# Variants of an antibody Fv against gamma-butyrobetaine dioxygenase

The target was gamma-butyrobetaine dioxygenase from Planctomycetia.

Target sequence (residues unprefixed): MSNVPLDLQALRELGRLHVVWNDGETDFPFVFLRRQCQCAQCVNEWTGEQILDPASVSDDISVESMDLVGSYAVRIHWSDGHNSGLFTWDRLRELSRLLES

Starting Fv (heavy chain H:, light chain L:, each numbered sequentially): VH: EVQLVQSGAEVKKPGASVKVSCKASGYTFTSYRMHWVRQAPGQGLEWIGGIFVRLGAAYYRRKFQGRVTMTADTSTSTVYMELSSLRSEDTAVYYCARGLSEPFEPDKSLGYWGQGTLVTVSS VL: DVQVTQSPSSLSASVGDRVTITCRSSQSISSRNRGNSLSWYLHKPGKAPQLLIYDISKRFSGVPDRFSGSGSGTDFTLTISSLQPEDFATYYCLQAYPGYATFGQGTKVEIK

Structure prediction before any mutation:
């Protein structure tokens, strides 16, 4: 898979998830990623509407831990207790393009 | 205890390829990165690249890009480094080295080392 | 592209001497949680390299307390407070960043 990262680290003092790809790097603000969660608690599965209020995400949100899910995704355990969402490598690559725009 | 055991010495002609193995034991193989480092005669240590074993994702120093391939076989707990289009300056001792810390930690030091594999490239 | 320079390239010393080796990066390395790291290695001919110091100043398991590391920014130091016969070797720093790593060129510590 072309979107499999070479490295992935939570840079807690900077508030960023650093991802190294085969063709570049992305620093994702934790707040940005938390607001982009697509689990059933954050997004209505049938309508696609965001359930999560983006304003409810603290500016100092942090990553408690991360788990790899198979070879295709990472689960992030957020400091607000949220841990039901996955970020696939394809999703992270898509999100990296949003940050560039 | 962590052990890294490398394949034996190789003698190759210019233009050939070499594949060095590094068999790991004493730890959870998929939980760490494996790196390759070489030392040519009279030279210092040179980092070649590494592999994030769980993801099968390898990354290489730019000068080796296109000539080196690192792979892992989880069924045998073995990492391989293949270097192609060999030149005389590729004569070196090649080491595998395991990262000290798990992959999400910022520390990238090389805690455990294989015994080294001499690769000699001569006509 | 990060350049890593060690100084001196070689030195002669006697048993009991205090030895200081420096490692300088062309780019700042921070002790912040940025995924950058610096470590020190000892290497003798015919042997595998050995980790001495990781994360700038932390001694690896089994490393004698005569070895210490310090530094910040672009300048880092390995100190051997009292050189022993087994310490005559070549020393390397390794500066690692996400996705790559670079060794210094090495410092050979020779018997005087």
């Amino acid at each position: 898979m072309s979107n499999v990262p070479l490295d992935l680290q939570a840079l807690r003092e900077l508030g960023r998830l650093h991802v190294v790809w085969n063709d570049g790097e992305t620093d994702f603000p934790f707040v940005f990623l938390r607001r982009q969660c697509q689990c059933a608690q954050c997004v209505n599965e049938w309508t696609g509407e965001q359930i999560l209020d983006p304003a409810s995400v603290s500016d100092d949100i942090s990553v408690e831990s991360m788990d790899l899910v198979g070879s295709y995704a990472v689960r992030i355990h957020w400091s607000d207790g949220h841990n039901s969402g996955l970020f696939t490598w394809d999703r992270l690559r898509e999100l990296s393009r949003l940050l560039e725009s | 205890e962590v052990q890294l055991v490398q394949s034996g010495a190789e003698v190759k002609k210019p233009g050939a390829s070499v594949k060095v193995s590094c068999k790991a034991s004493g730890y959870t193989f998929t939980s760490y990165r494996m790196h390759w480092v070489r030392q040519a005669p009279g030279q210092g240590l040179e980092w070649i690249g590494g592999i994030f074993v769980r993801l099968g994702a390898a990354y290489y120093r730019r000068k080796f890009q296109g000539r080196v391939t690192m792979t892992a076989d989880t069924s045998t707990s073995t990492v391989y480094m293949e270097l192609s289009s060999l030149r005389s300056e590729d004569t070196a001792v090649y080491y595998c080295a395991r990262g000290l810390s798990e992959p999400f930690e910022p520390d990238k030091s090389l805690g455990y080392w294989g015994q080294g594999t001499l690769v000699t490239v001569s006509s | 592209d990060v350049q890593v320079t060690q100084s001196p390239s070689s030195l002669s010393a006697s048993v009991g001497d205090r030895v200081t080796i420096t490692c300088r990066s062309s780019q700042s390395i921070s002790s912040r949680n940025r995924g950058n790291s610096l470590s020190w290695y000892l290497h003798k001919p015919g042997k595998a390299p050995q980790l001495l110091i990781y994360d700038i100043s932390k001694r690896f398991s089994g490393v004698p307390d005569r070895f210490s590391g310090s530094g910040s920014g672009t300048d880092f130091t390995l100190t051997i407070s009292s050189l022993q016969p087994e310490d005559f070797a070549t020393y390397y720093c390794l500066q690692a960043y996400p996705g790559y790593a670079t060794f210094g060129q090495g410092t050979k510590v020779e018997i005087k």

Every structure and binding effect described here is a computational prediction, not a measurement.

## Trial 1: L:R34→Y

The L:R34→Y variant was predicted to keep the affinity of the starting design. In CDR-L1, the arginine had rested against L14 on a target helix, whereas the tyrosine found no consistent partner. That contact seemed to matter little, and the start remained the running best.

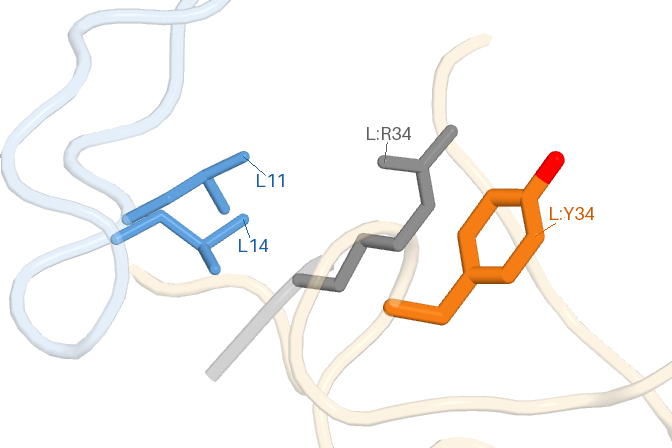
L:R34→Y beside target L11 and L14, with the old side chain gray, the new one orange and target residues blue. Here and below, any dashes link polar atoms that lie close in one sampled model; the text counts only contacts that most of the models share.

## Trial 2: H:A57→W

The H:A57→W form was modelled as gripping the target less tightly. The CDR-H2 alanine had sat against L6 on a target strand, and with tryptophan the binder could not be placed reliably. The indole may have been too bulky for a space that suited a methyl group. Alanine stayed.

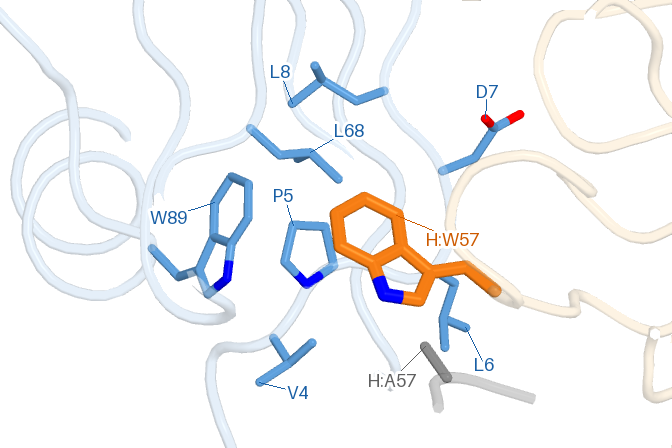
H:A57→W with target V4 through L8, L68 and W89.

## Trial 3: H:F52→R

The binder with H:F52→R was a far weaker predicted hit than the running best. This CDR-H2 phenylalanine had covered L68, a hydrophobic strand residue. The variant gave no trustworthy structure, but a flexible, charged side chain was plausibly a poor substitute for a ring against leucine. The change was dropped.

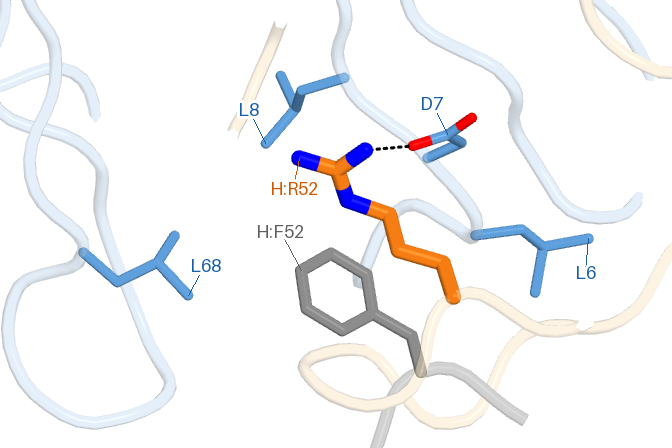
H:F52→R with target L6, D7, L8 and L68.

## Trial 4: L:G99→V

The L:G99→V mutation boosted predicted affinity. Glycine in CDR-L3 had only grazed the strand residues D7 and V20, while valine settled against both. Elsewhere, H:R33 gained a hydrogen bond to the L8 backbone, H:F52 met D7, and H:P106 met Q9. The small branched side chain probably filled a gap and helped seat the heavy-chain loops. This variant became the running best.

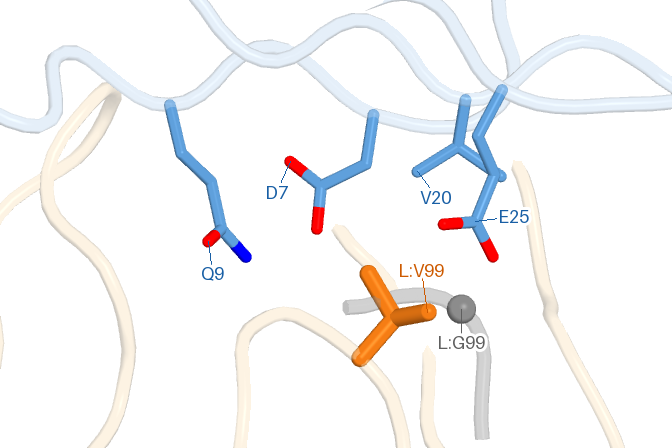
L:G99→V with target D7, Q9, V20 and E25.

## Trial 5: H:Y59→F

H:Y59→F left computed binding essentially unchanged. In the running best, this CDR-H2 tyrosine only brushed D7. Phenylalanine brushed L6 and D7, and L:R34 picked up contact with L14. The hydroxyl appeared dispensable, but its removal offered no advantage and was not carried forward.

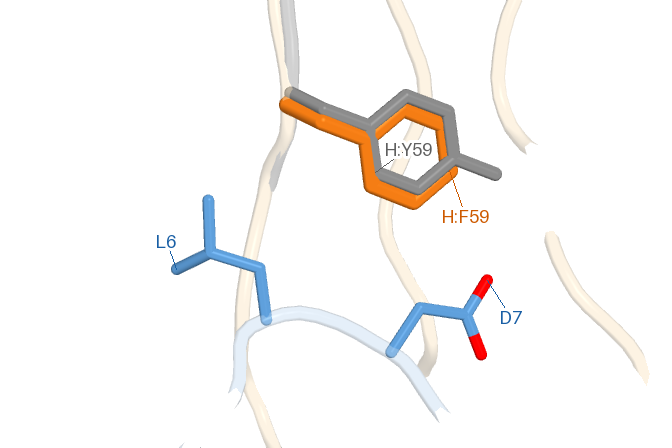
H:Y59→F with target L6 and D7.

## Trial 6: L:N33→G

The L:N33→G variant was expected to match the affinity of the running best. The CDR-L1 asparagine had skimmed L14, and glycine lay just as loosely by L11 and L14. H:L55 gained contact with P5 while L:V99 lost its hold on D7, possibly an even trade. Asparagine was retained.

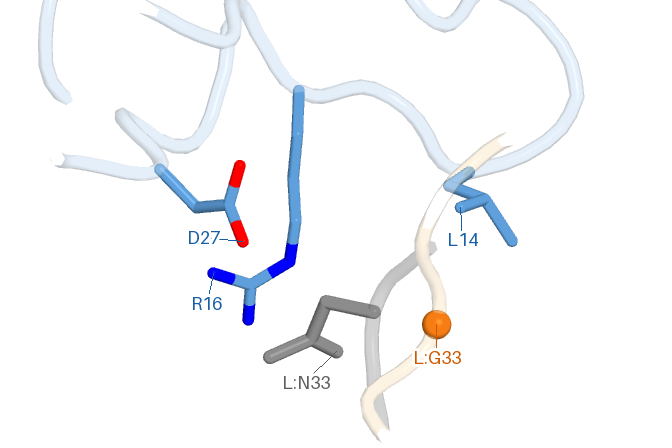
L:N33→G with target L14, R16 and D27.

## Trial 7: L:R34→K

The L:R34→K form held the target about as tightly in the prediction. In the running best, the arginine lay against H18 and formed salt bridges with E25 and D27. Lysine kept the charge but merely grazed L14, and L:V99 lost its packing against D7. Those salt bridges apparently added little, as is common for charge pairs near solvent. The running best stood.

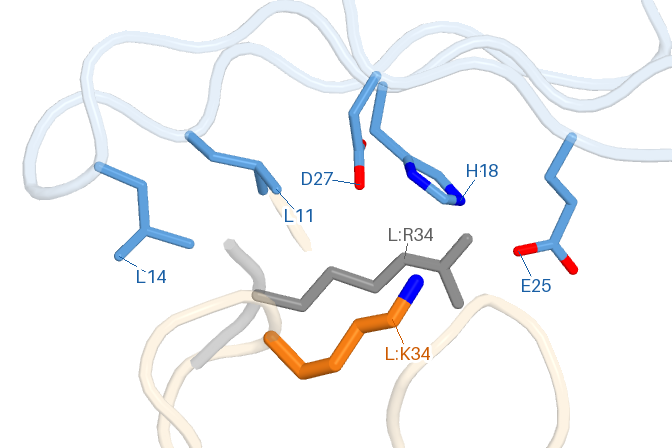
L:R34→K with target L14, H18, E25 and D27.

## Trial 8: H:R33→I

With H:R33→I, the binder was a weaker predicted hit than the running best. The CDR-H1 arginine had formed a salt bridge with D7 and a hydrogen bond to the L8 backbone. Isoleucine could make neither and hardly reached D7. H:P106 also lost Q9, although H:F52 gained L68 and H:L55 gained V4 and W89. The added hydrophobic contact seemingly could not replace a polar partner for D7, and the change was dropped.

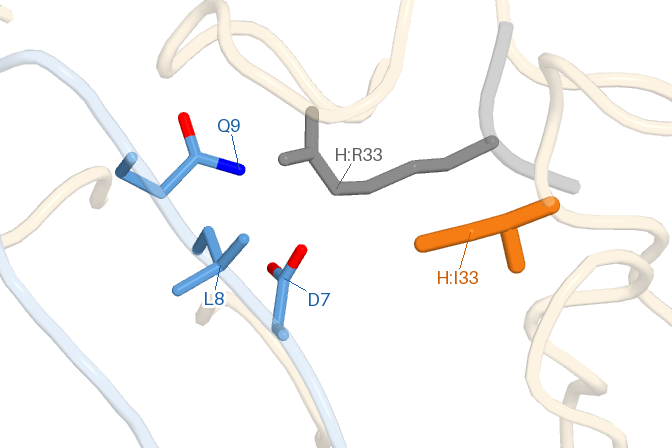
H:R33→I with target D7, L8 and Q9.

## Trial 9: L:R34→V

The L:R34→V mutation spared predicted affinity. Valine exchanged the arginine's H18 packing and salt bridges for glancing contacts with L11, L14, H18 and D27, and L:V99 again eased off D7. With aromatic, basic and branched replacements all tolerated, the position looked peripheral. The change was not adopted.

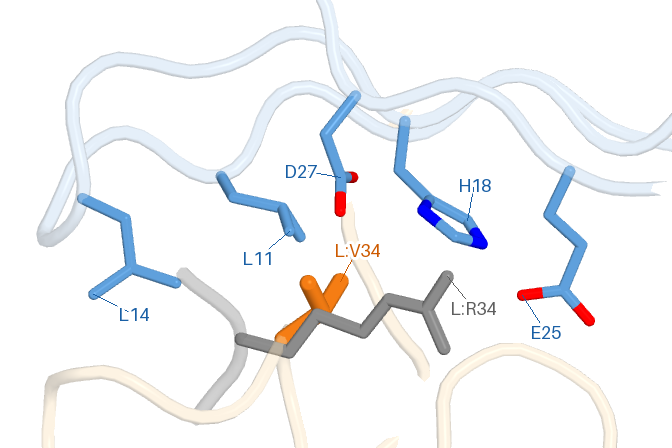
L:R34→V with target L11, L14, H18, E25 and D27.

## Trial 10: H:K108→W

H:K108→W greatly weakened modelled binding. This CDR-H3 lysine formed a salt bridge with E13 in the running best, having paired with D7 in the starting design. Tryptophan only skimmed Q9. Lost charge pairing, added bulk or both could account for the drop. Lysine stayed.

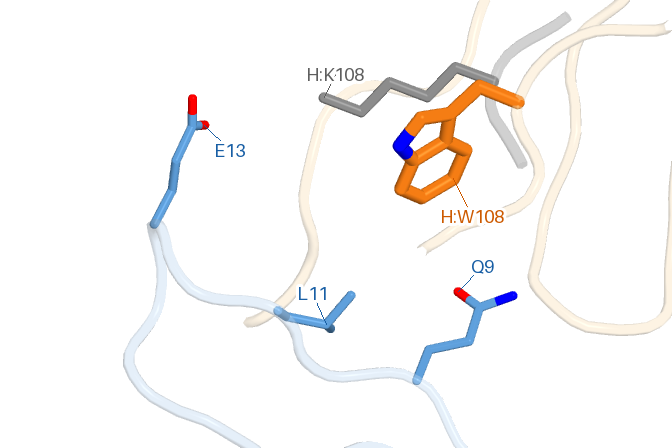
H:K108→W with target Q9, L11 and E13.

## Trial 11: H:R33→Q

The H:R33→Q variant was predicted to suffer a large loss of affinity. No reliable structure emerged to show what replaced the arginine's bonds to D7 and the L8 backbone, so contacts could not explain the size of the loss. Since glutamine can donate hydrogen bonds, polarity alone appeared insufficient here. The change was discarded.

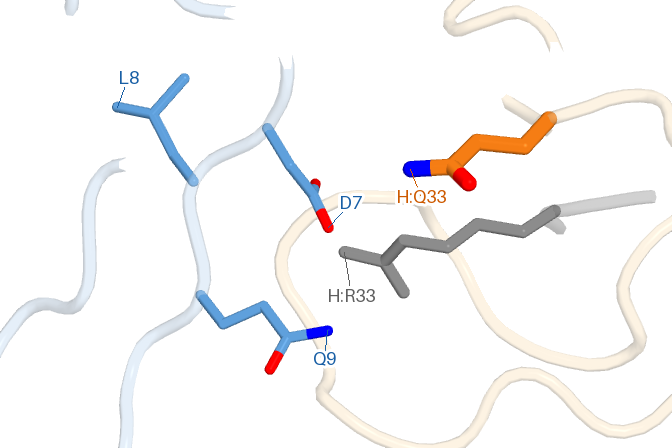
H:R33→Q with target D7, L8 and Q9.

## Trial 12: L:Y100→V

The L:Y100→V form was computed to grip the target about as tightly as the running best. The CDR-L3 tyrosine had only a faint contact with E25, and valine had no stable contact at all. The ring probably contributed little to the interface. The running best was unchanged.

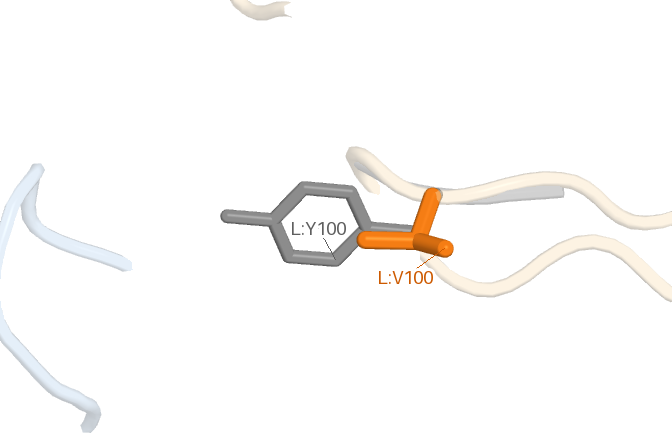
L:Y100→V, with the old binder laid onto the new pose and no target residue near enough to draw.

## Trial 13: H:F104→G

The binder carrying H:F104→G was a weaker hit in the prediction. The CDR-H3 phenylalanine had nestled among L8, M66 and L68, with its backbone hydrogen-bonded to that of A10. With glycine, the binder took a different pose in which this residue only brushed L11 and H18. The change likely removed a hydrophobic anchor and may also have loosened the loop. Phenylalanine was kept.

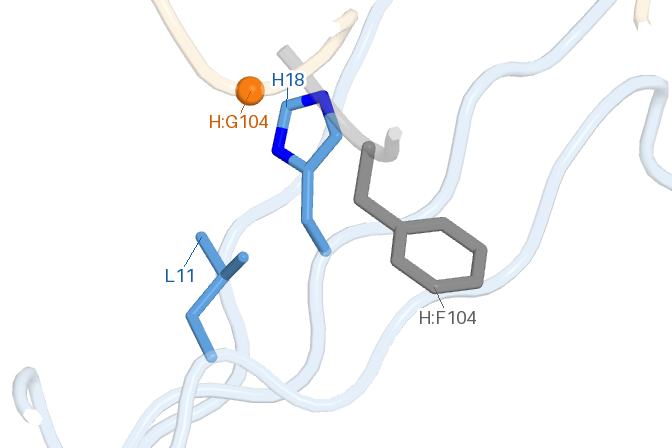
H:F104→G with target L11 and H18, the old binder laid onto the new pose.

## Trial 14: H:R54→A

The H:R54→A mutation raised predicted affinity. The CDR-H2 arginine had leaned on L68, which alanine scarcely reached, but neighbouring H:L55 gained contact with W89 on a target helix. Trimming a long, charged side chain may have let the loop fit this hydrophobic patch better. The change joined L:G99→V in the running best.

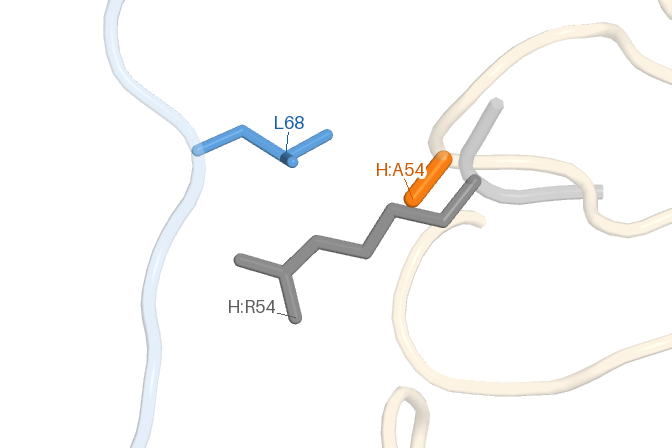
H:R54→A with target L68.

## Trial 15: L:R32→L

L:R32→L made no real difference to computed binding. The CDR-L1 arginine had grazed L14, whereas leucine rested against E13. A nonpolar contact with a charged residue presumably offered little, in keeping with this loop's tolerance of other changes. It was not carried forward.

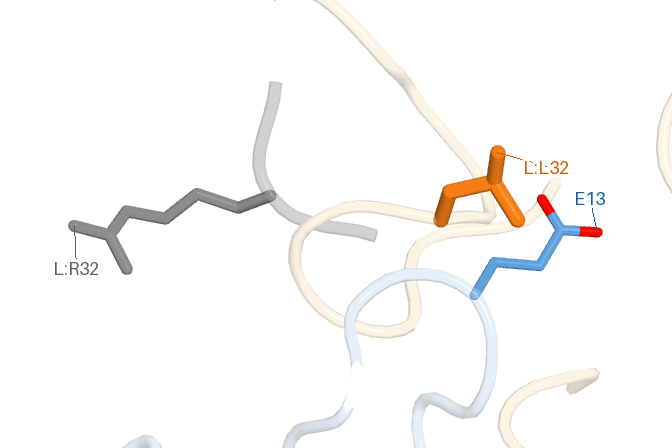
L:R32→L with target E13, the old binder laid onto the new pose.

## Trial 16: H:R33→H

The H:R33→H variant was predicted to gain a great deal of affinity. The arginine's salt bridge with D7 gave way to a histidine that both hydrogen-bonded to D7 and lay against it. H:L55 gained V4 and S71, and L:Y97 gained a hydrogen bond to E25, while L:P98 lost H18. The compact polar ring probably satisfied D7 while letting nearby loops settle, suggesting that fit mattered more than a salt bridge. This variant became the running best.

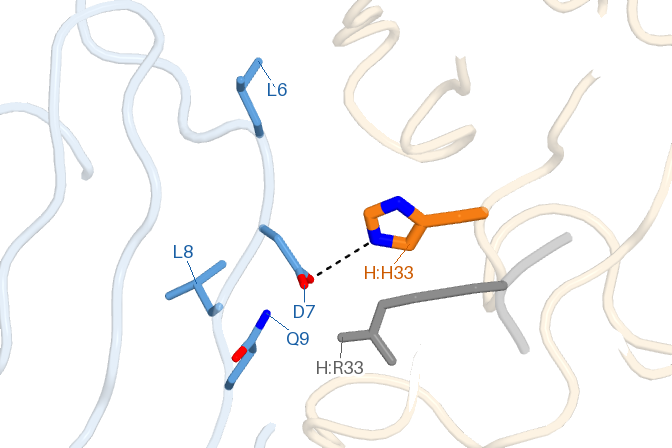
H:R33→H with target L6, D7, L8 and Q9.

## The design with L:G99→V, H:R54→A and H:R33→H

The best design overall combined these three changes and was predicted to bind far better than the start.

Final sequences: VH: EVQLVQSGAEVKKPGASVKVSCKASGYTFTSYHMHWVRQAPGQGLEWIGGIFVALGAAYYRRKFQGRVTMTADTSTSTVYMELSSLRSEDTAVYYCARGLSEPFEPDKSLGYWGQGTLVTVSS VL: DVQVTQSPSSLSASVGDRVTITCRSSQSISSRNRGNSLSWYLHKPGKAPQLLIYDISKRFSGVPDRFSGSGSGTDFTLTISSLQPEDFATYYCLQAYPVYATFGQGTKVEIK

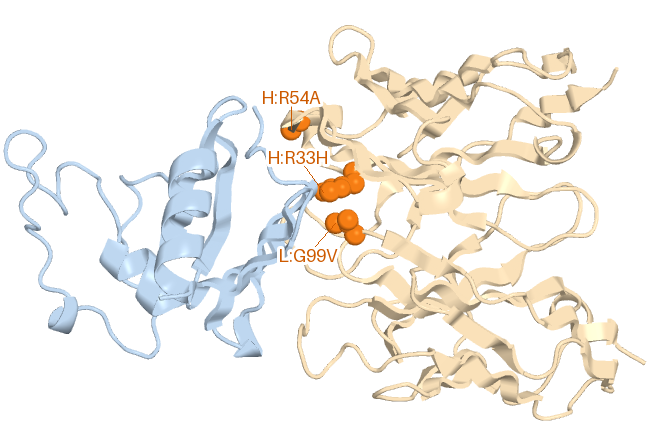
The whole final complex, with the target pale blue, the binder pale orange and side chains that differ from the start as orange spheres.

## What the predictions favored

The final interface was confidently modelled. On the target's hydrophobic surface, the predictions favored aromatic and aliphatic side chains: H:F104 against L8, M66 and L68, H:F52 against L68 and D7, and H:L55 across V4, P5, L68, S71 and W89. Small neighbours suited this region, with alanine preferred to arginine at H:54 and to tryptophan at H:57, beside L6.

Around D7, they favored a hydrogen-bonding histidine at H:33, a valine at L:99 that also reached V20, and a salt-bridging lysine at H:108. Further contacts joined H:E105 to R12, H:P106 to L11, L:Y97 to E25, and L:P98 to Q9, V20 and E25, although these binder positions, like H:L55, were never varied.

Positions L:32 to L:34, L:100 and H:59 tolerated the changes tried without benefiting. The predictions argued against arginine at H:52, glycine at H:104, tryptophan at H:57 or H:108, and isoleucine or glutamine at H:33.